# Substitutions in a minibinder against the MAGE domain of MAGE-B17

The target was the MAGE domain of human melanoma-associated antigen B17: LNTKTGELVQFLLNKYIRKEPITREAMLKVINRKYKQHFPEILRRSTENVEVVFGLYLKEMDPSRQSYVLVGKLDFPNQGSLSDGGGFPLSGLLMVLLSTIFMHGNRATEEEMWECLNALGMYKGRKHFIYGEPQELVTKDLVREGYLEYQQVPSSDPPRYEFLWGPRARAETSKMKVLEFVAKLNDTVASTYKSRYEEALREEEEQARARAVARDSARARASRSFQP

The starting minibinder had 65 residues: MLELKVETLKEKVKYYGEKWKKDPDDEEAKEQYHIYLLILEFFQIHLRFRKYLMRPFKGIDFENQ

Computed backbone of the complex, before any changes:
Amino acid sequence: LNTKTGELVQFLLNKYIRKEPITREAMLKVINRKYKQHFPEILRRSTENVEVVFGLYLKEMDPSRQSYVLVGKLDFPNQGSLSDGGGFPLSGLLMVLLSTIFMHGNRATEEEMWECLNALGMYKGRKHFIYGEPQELVTKDLVREGYLEYQQVPSSDPPRYEFLWGPRARAETSKMKVLEFVAKLNDTVASTYKSRYEEALREEEEQARARAVARDSARARASRSFQP
Amino acid sequence: MLELKVETLKEKVKYYGEKWKKDPDDEEAKEQYHIYLLILEFFQIHLRFRKYLMRPFKGIDFENQ
Repeated sequence: LNTKTGELVQFLLNKYIRKEPITREAMLKVINRKYKQHFPEILRRSTENVEVVFGLYLKEMDPSRQSYVLVGKLDFPNQGSLSDGGGFPLSGLLMVLLSTIFMHGNRATEEEMWECLNALGMYKGRKHFIYGEPQELVTKDLVREGYLEYQQVPSSDPPRYEFLWGPRARAETSKMKVLEFVAKLNDTVASTYKSRYEEALREEEEQARARAVARDSARARASRSFQP
Repeated sequence: MLELKVETLKEKVKYYGEKWKKDPDDEEAKEQYHIYLLILEFFQIHLRFRKYLMRPFKGIDFENQ
């Protein structure tokens, strides 16, 4: 099952890169039809992998044709094109960068960020064949898109720089989702990271309270609009 | 989970690379070769990050890796 799960994950990513729909029949061919009775579990494991690790979701397009498409919340313009229509999902790398910032206490110094990037095989001043120039990616492109902030460390002299989550990252993901990503990579659960897990729970509670306040304010406005 | 298919991806890269070399006009083989190169590197980046996460973090972080 694990071997077939891996084969299906590769197939799904191939289809995503090519921007092609996916059919149940095509997936059955990938796993060999003799595994047909295991297909629901293989598919579940495969979709879990692509969701957690790559930030991609399998969406059903047409139930009658059993047709699907893999969608991501984040698409970054391809700087090194395989074809005119191709782009590699940036969501996975972004999750890595946001995780690094979170694990360093919600800010990563420039040195800490480059330590991570170098461990991944990305180097200042070297073009990466997928992501282009990593320095431009993290200090310019992702900042422009709102996913990162790149700023001077408060009161630093000489000036030192750090990375934080940008407003778009805070809107589109959460500390809990990032922690679940980290936990999945290490074959554990988010609660293993006790201090970070408590912080993520506090964020969820704050967001839930903010939504409740917004809902109550909307009801109050609606009630006032009918008052004489 | 992540480690599960680097070797399978290497086999795909080799297969489509050899297929394209034998027939340079095989546009499907060319495209699949580059697609599998991208997928392979993406998996390798995540495996490297998994290893990076086993390192202690300075500041307020855990020893739990």

The binder's second helix lay along a largely hydrophobic site that included target L13, I17, V53, F54, V96, L120, F181 and L185. Polar target residues such as N14, R18, E115 and H128 bordered it, and the binder's first helix met target G6 and Q10.

All structures and binding outcomes here were computed, not measured. Each trial was built on and compared with the baseline, meaning the best design up to that point. Substitutions always refer to the binder.

## Trial 1: K5I/H46F/K58F

Binder K5 touched target G6, and binder K58 had no steady partner. Binder H46 sat among target F54, G92, F181 and L185, hydrogen bonding to the V53 backbone. Predicted affinity stayed about the same, so the start remained the baseline.

Binder F46 gave up the hydrogen bond but reached target V96, while I5 still touched target G6 and F58 met target H104. Gains and losses may have cancelled.

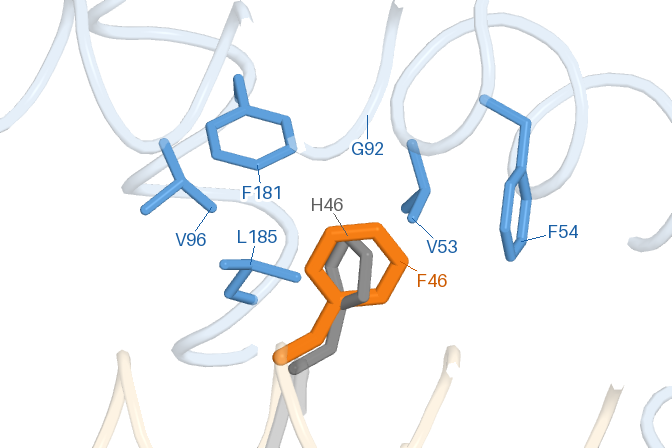
H46F, with the old side chain in gray, the new one in orange, and target V53, F54, G92, V96, F181 and L185 in blue. Only one of the repeated predictions is pictured each time, with dashes for its possible hydrogen bonds; some don't hold up in repeat predictions, and the text doesn't count them.

## Trial 2: T8N/E31Q

Binder T8 only grazed target Q10, and E31 formed a salt bridge with target R18. Computed binding hardly moved, and neither substitution was kept.

N8 hydrogen bonded to target Q10, and Q31 to target R18. A neutral partner for that arginine seemed adequate, at least in this pairing.

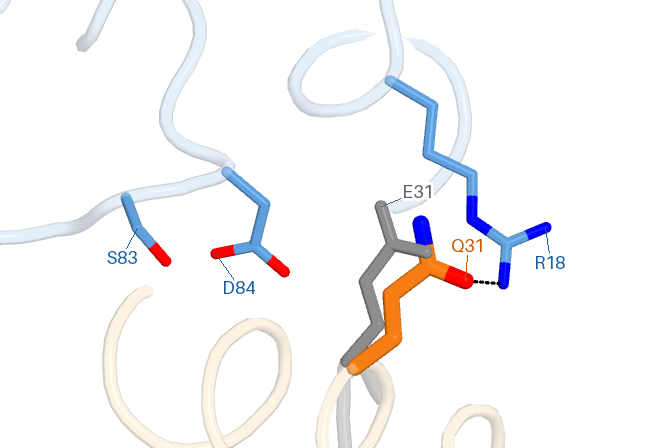
E31Q beside target R18, S83 and D84.

## Trial 3: I45L/R48N/F62D

Binder I45 lay against target L120, M122 and Y131. R48 touched target A119 and L120, bonding to the latter's backbone, and loop residue F62 met target Y193. The modelled interaction was about as strong as before, and the baseline stood.

L45 retained only target Y131, N48 touched target L120 without the bond, and D62 lay by target T192 and Y193. The lost contacts appeared dispensable here.

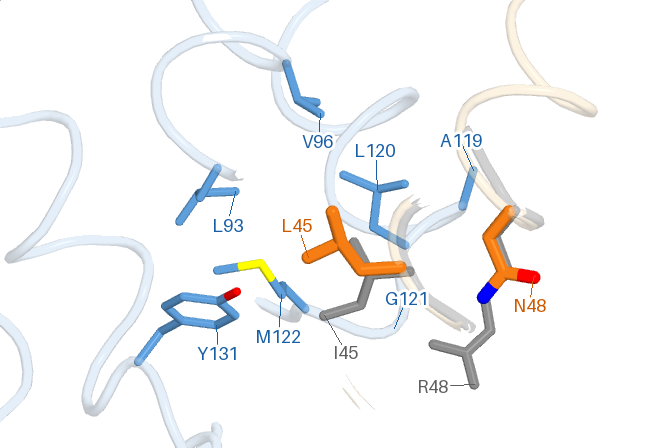
I45L and R48N near target A119, L120, M122 and Y131.

## Trial 4: T8Q/L9S/R48N

On the first helix, T8 brushed target Q10 and L9 rested against it, while binder R48 bonded to the target L120 backbone. By the model, the variant was about equally likely to bind, and it was set aside.

Q8 made only glancing contact, S9 hydrogen bonded to target Q10, and N48 again lacked the backbone bond. The serine's polar contact may have made up for the leucine's packing.

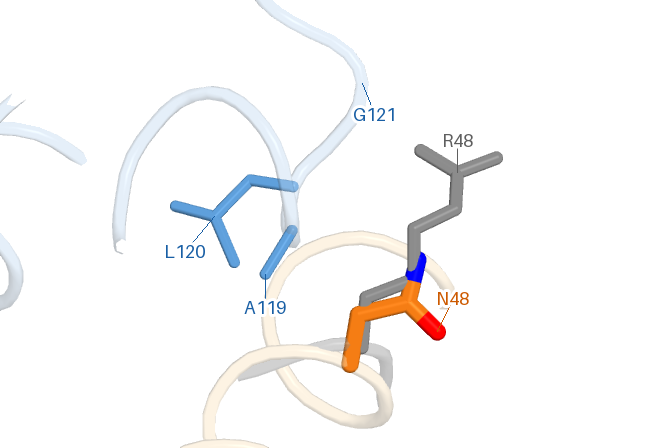
R48N next to target A119, L120 and G121.

## Trial 5: F42P/K58F

Binder F42, midway along the second helix, contacted target F54, F88 and G92. Binder K58 had no lasting contact. Predicted affinity increased, and this variant became the baseline.

P42 kept target F54 and F88, while F58 settled against target M103 and H104. Proline usually strains a helix, so the new aromatic packing is the easier explanation, but neither substitution was tested alone, and K58F had brought no net gain in trial 1.

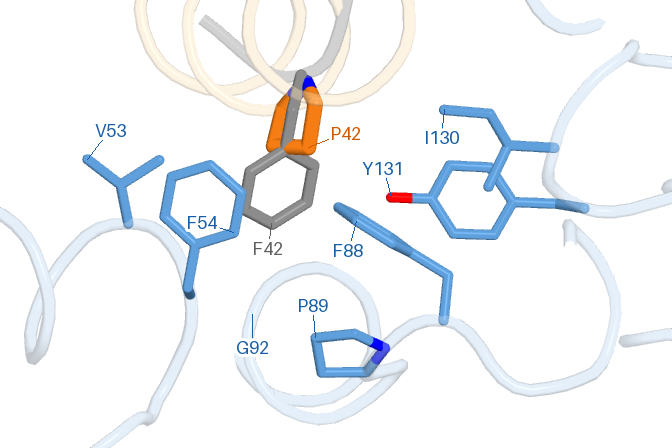
F42P among target F54, F88, G92 and I130.

## Trial 6: E41Q/R48M/F62E

Binder E41 hydrogen bonded to target H128 and lay along F129 and I130. R48 held the target L120 backbone, and F62 now touched target M103. Computed binding went down sharply, and the baseline was retained.

The model could not place this binder reliably, so there were no new contacts to explain the drop or to single out a substitution.

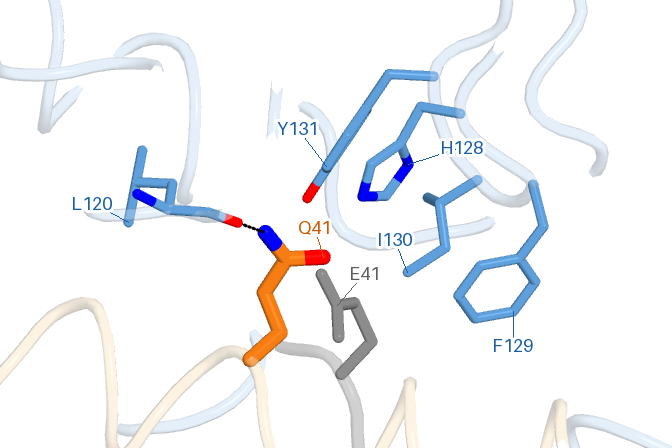
E41Q shown with target H128, F129, I130 and Y131.

## Trial 7: T8Q/M54N/P56K

In this baseline, T8 hydrogen bonded to target Q10, M54 skimmed target N186, and binder P56 had no regular partner. The modelled interaction got stronger, and all three substitutions were carried forward.

N54 hydrogen bonded to target N186 and K56 formed a salt bridge with target E115, whereas Q8 only brushed target T3, G6 and Q10. Binder F58 shifted from target H104 to V182 and Y193. The new polar pairs plausibly helped, as might removing a helical proline, though their shares were not separated.

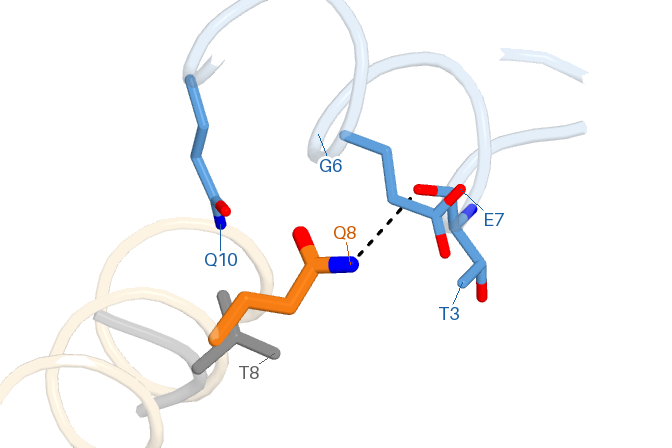
T8Q facing target T3, G6, E7 and Q10.

## Trial 8: L38M

Binder L38 nestled among target I17, L82, F88 and I130. Predicted affinity was essentially unchanged, so leucine stayed.

M38 kept only target F88, while binder P42 picked up target I130. The position apparently did not depend on leucine's exact fit.

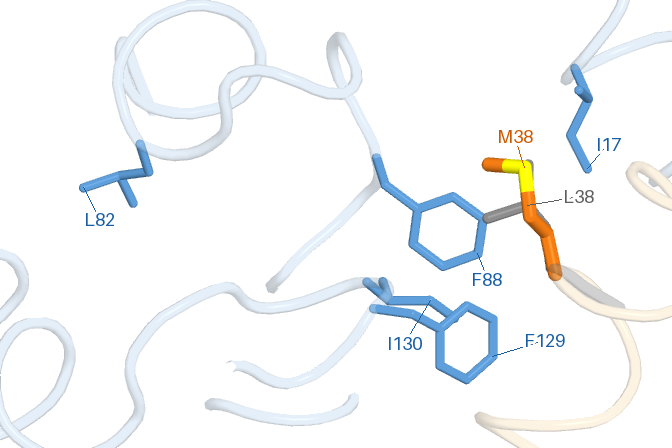
L38M among target I17, L82, F88 and I130.

## Trial 9: Q8S/R50F/F57I

Binder Q8 lightly touched target T3, G6 and Q10. R50 lay along target L185 and N186, bonding to the L185 backbone, and F57 covered target M103 and H104. Computed binding held level, leaving the baseline in place.

S8 hydrogen bonded to target Q10. Binder F50 and I57 kept their predecessors' neighbors, although the backbone bond was gone. Packing alone may have sufficed there, or the serine may have compensated.

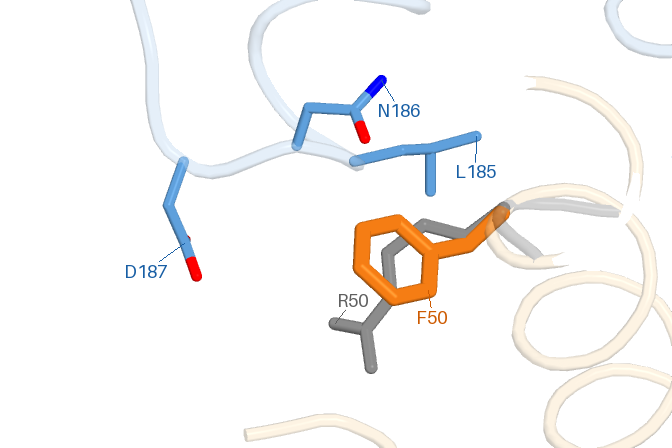
R50F beside target L185, N186 and D187.

## Trial 10: L38E/R48N

Binder L38 contacted target I17, L82, F88 and I130, and R48 bonded to the target L120 backbone. The modelled interaction got no clearly stronger or weaker, and the pair was not adopted.

E38 still reached target I17, L82 and F88, and N48 touched target L120. Tolerance of a charge suggests that binder position 38 was partly exposed to solvent.

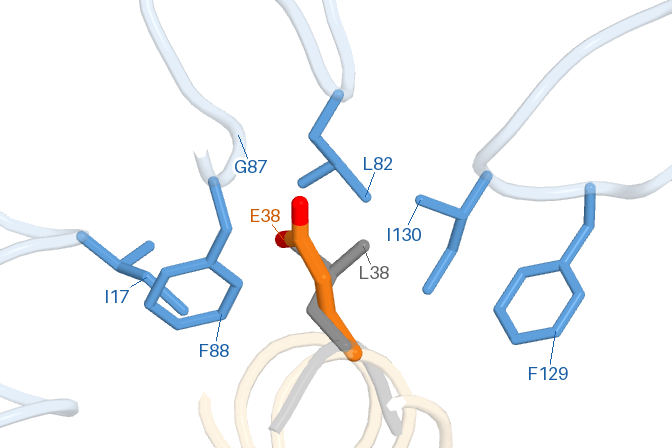
L38E near target I17, L82, F88 and I130.

## Trial 11: R48I

Binder R48 leaned on target L120 and hydrogen bonded to its backbone. With this single substitution, predicted affinity decreased, and arginine stayed.

I48 touched target L120 without the bond, and binder H46 lost its hold on target G92. Asparagine had also dropped the L120 bond with no evident cost, so that loss is a poor explanation. A nonpolar, beta-branched side chain may simply have suited this helical position badly.

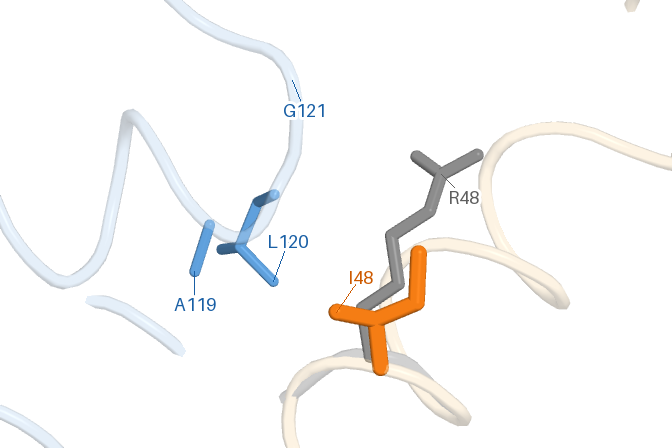
R48I against target A119, L120 and G121.

## Trial 12: L38M/R48N

Binder L38 sat between target I17, L82, F88 and I130, while R48 engaged the target L120 backbone. The model found this variant about as likely to bind as the baseline, which was kept.

M38 touched target F88, and N48 target L120. Comparison with trial 8 indicated that R48N itself was roughly neutral. Binder H46 lost target G92 here too, so that loss did not by itself explain trial 11 either.

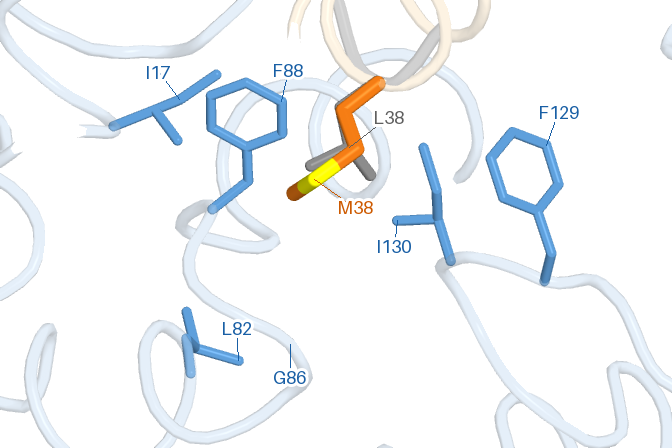
L38M with target I17, L82, G86, F88 and I130.

## Trial 13: K5I/I35Q/P42V

Binder K5 touched target G6 and N49, I35 lay across target N14, I17 and R18, and P42 met target F54 and F88. There was little change in computed binding, and nothing was carried forward.

I5 contacted target V9 and N49, Q35 hydrogen bonded to target N14, and V42 added target V53. Binder E31 lost its salt bridge to target R18. The flat result could have hidden opposing effects.

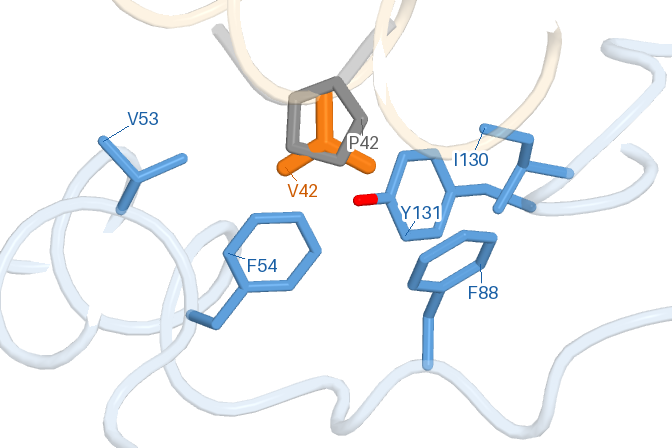
P42V beside target V53, F54 and F88.

## Trial 14: E41T/F43M/F49Y

Binder E41 bonded to target H128, and F43 spanned target V9, L13, V53 and F54. F49 filled a pocket formed by target V96, S99, C116, L120, F181 and L185. The modelled interaction got weaker, so the baseline stood.

T41 lost target H128, and M43 kept only target V53. Y49 made hydrogen bonds to target S99, T100 and the V96 backbone. These may not have repaid the cost of burying a hydroxyl, or the other two substitutions may have outweighed them.

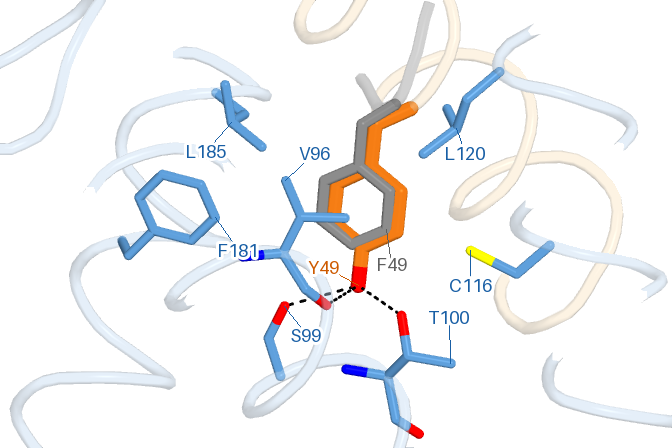
F49Y among target V96, S99, T100, C116 and F181.

## Trial 15: K5I

Binder K5, on the first helix, lay against target G6 and N49. Computed binding went up, and I5 joined the baseline.

The isoleucine contacted target V9 and N49. Binder M1 also reached target N2 and T5, and Q8 bonded to target Q10. A hydrophobic partner for the valine probably seated this helix better. The result also implied that I35Q/P42V had together offset the benefit in trial 13. H46F may have done likewise in trial 1, though on a different baseline.

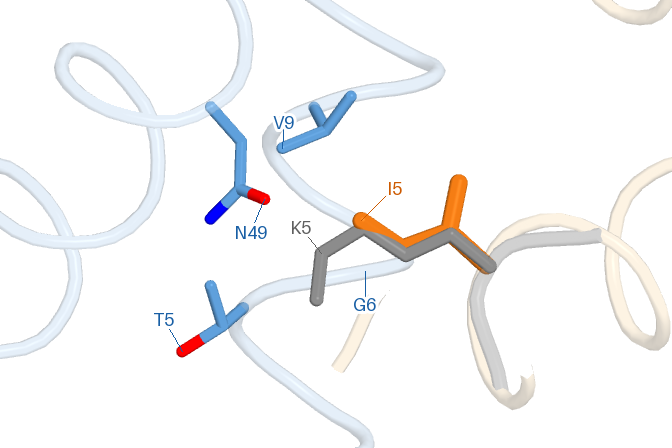
K5I next to target T5, G6, V9 and N49.

## Trial 16: I35W/R50Y

Binder I35 rested on target N14, I17 and R18, and R50 hydrogen bonded to the target L185 backbone. By the model, this variant was less likely to bind, and it was dropped.

W35 reached target L13 and F88, but binder Q8 and Q32 lost their bonds to target Q10 and N14. Y50 kept the packing without the backbone bond. Since phenylalanine at binder position 50 had been tolerated in trial 9, tryptophan's bulk is the likelier cause, although it was not isolated.

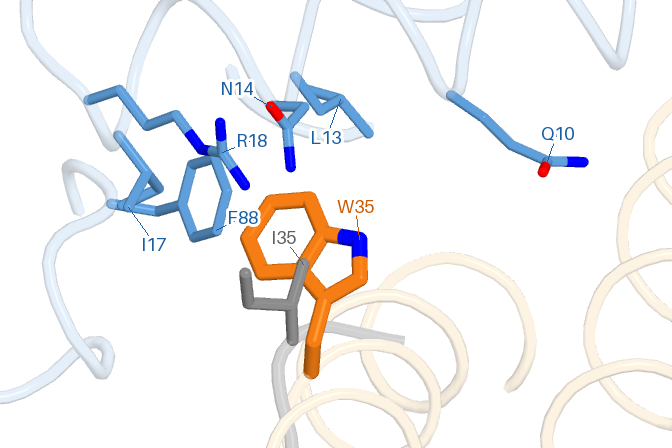
I35W near target L13, N14, I17, R18 and F88.

## Trial 17: E41S/R50H/K56N

Binder E41 engaged target H128, F129 and I130, R50 held the target L185 backbone, and K56 paired with target E115. Predicted affinity decreased slightly, and the baseline was unchanged.

S41 kept the bond to target H128 but lost I130. H50 preserved the backbone bond and added one to target N186, while binder N56 found no stable partner. The missing salt bridge or the reduced packing could account for the small decline.

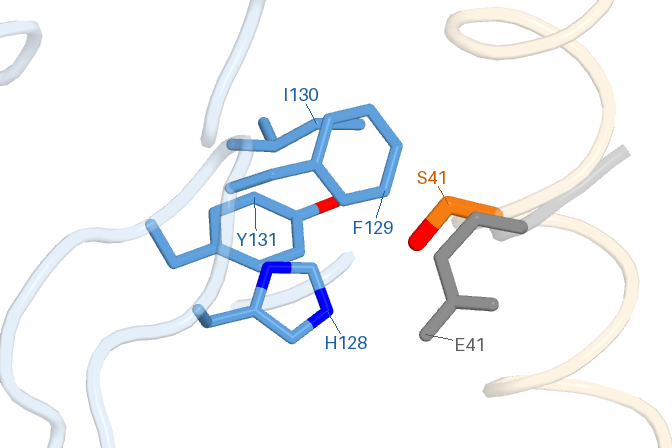
E41S alongside target H128, F129, I130 and Y131.

## Trial 18: Q32N/H34F/H46M

Binder Q32 hydrogen bonded to target N14, and H34 touched target L82. H46 sat among target V53, V96, F181 and L185, bonding to the G92 backbone. Computed binding went down, and the substitutions were discarded.

N32 switched to target R18, binder F34 made no consistent contact, and M46 kept histidine's neighbors without its hydrogen bond. That bond may have mattered, but trial 12 had lost it without penalty, so the other substitutions could equally be responsible.

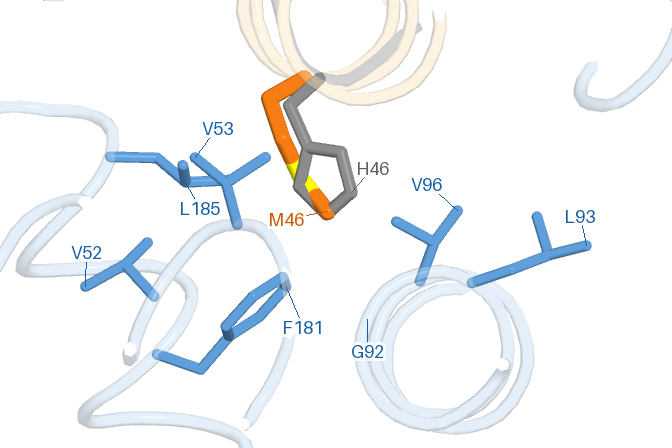
H46M surrounded by target V53, G92, V96, F181 and L185.

## The final design and what the target wants

The best design came from trial 15 and carried K5I/T8Q/F42P/M54N/P56K/K58F. Its predicted binding was far better than the start's, and its interface was modelled with confidence.

Final sequence: MLELIVEQLKEKVKYYGEKWKKDPDDEEAKEQYHIYLLILEPFQIHLRFRKYLNRKFFGIDFENQ

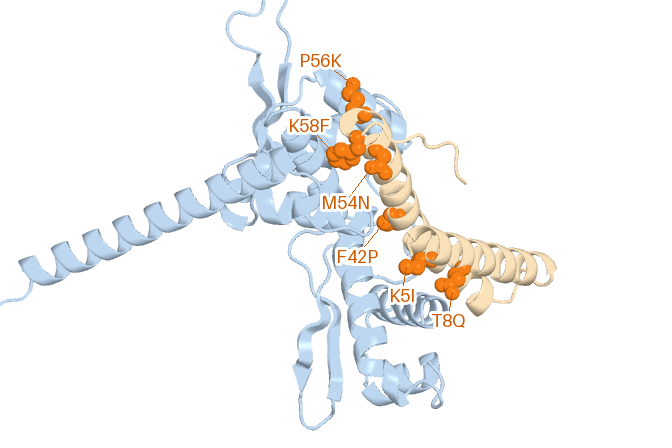
The whole final complex, with the target in pale blue, the binder in pale orange, and side chains that differ from the start as orange spheres.

The predictions favored a long helix with a mostly hydrophobic face. Binder I35, I39 and F43 covered the target's V9, L13 and I17, with F43 also reaching target V53 and F54. Binder P42 met target F54 and F88, while H46 and F49 occupied the region around target V96, F181 and L185. Evidence for these core residues came from contacts and combined substitutions, so their individual importance remained uncertain.

At the ends of the interface, the model preferred isoleucine at binder position 5 against target V9, the only gain traced to a single substitution. The favored combinations also placed an aromatic F58 by target M103, V182 and Y193, a hydrogen-bonding N54 by target N186, and a positive K56 by target E115. Binder position 38 accepted methionine or glutamate, and position 48 accepted arginine or asparagine.

The predictions disfavored isoleucine at binder position 48. They also went against combinations that put tryptophan at 35, replaced both F43 and F49, or changed Q32, H34 and H46 together. Every variant that replaced binder E41 lost predicted affinity, always alongside other substitutions, so glutamate facing target H128 is the cautious choice.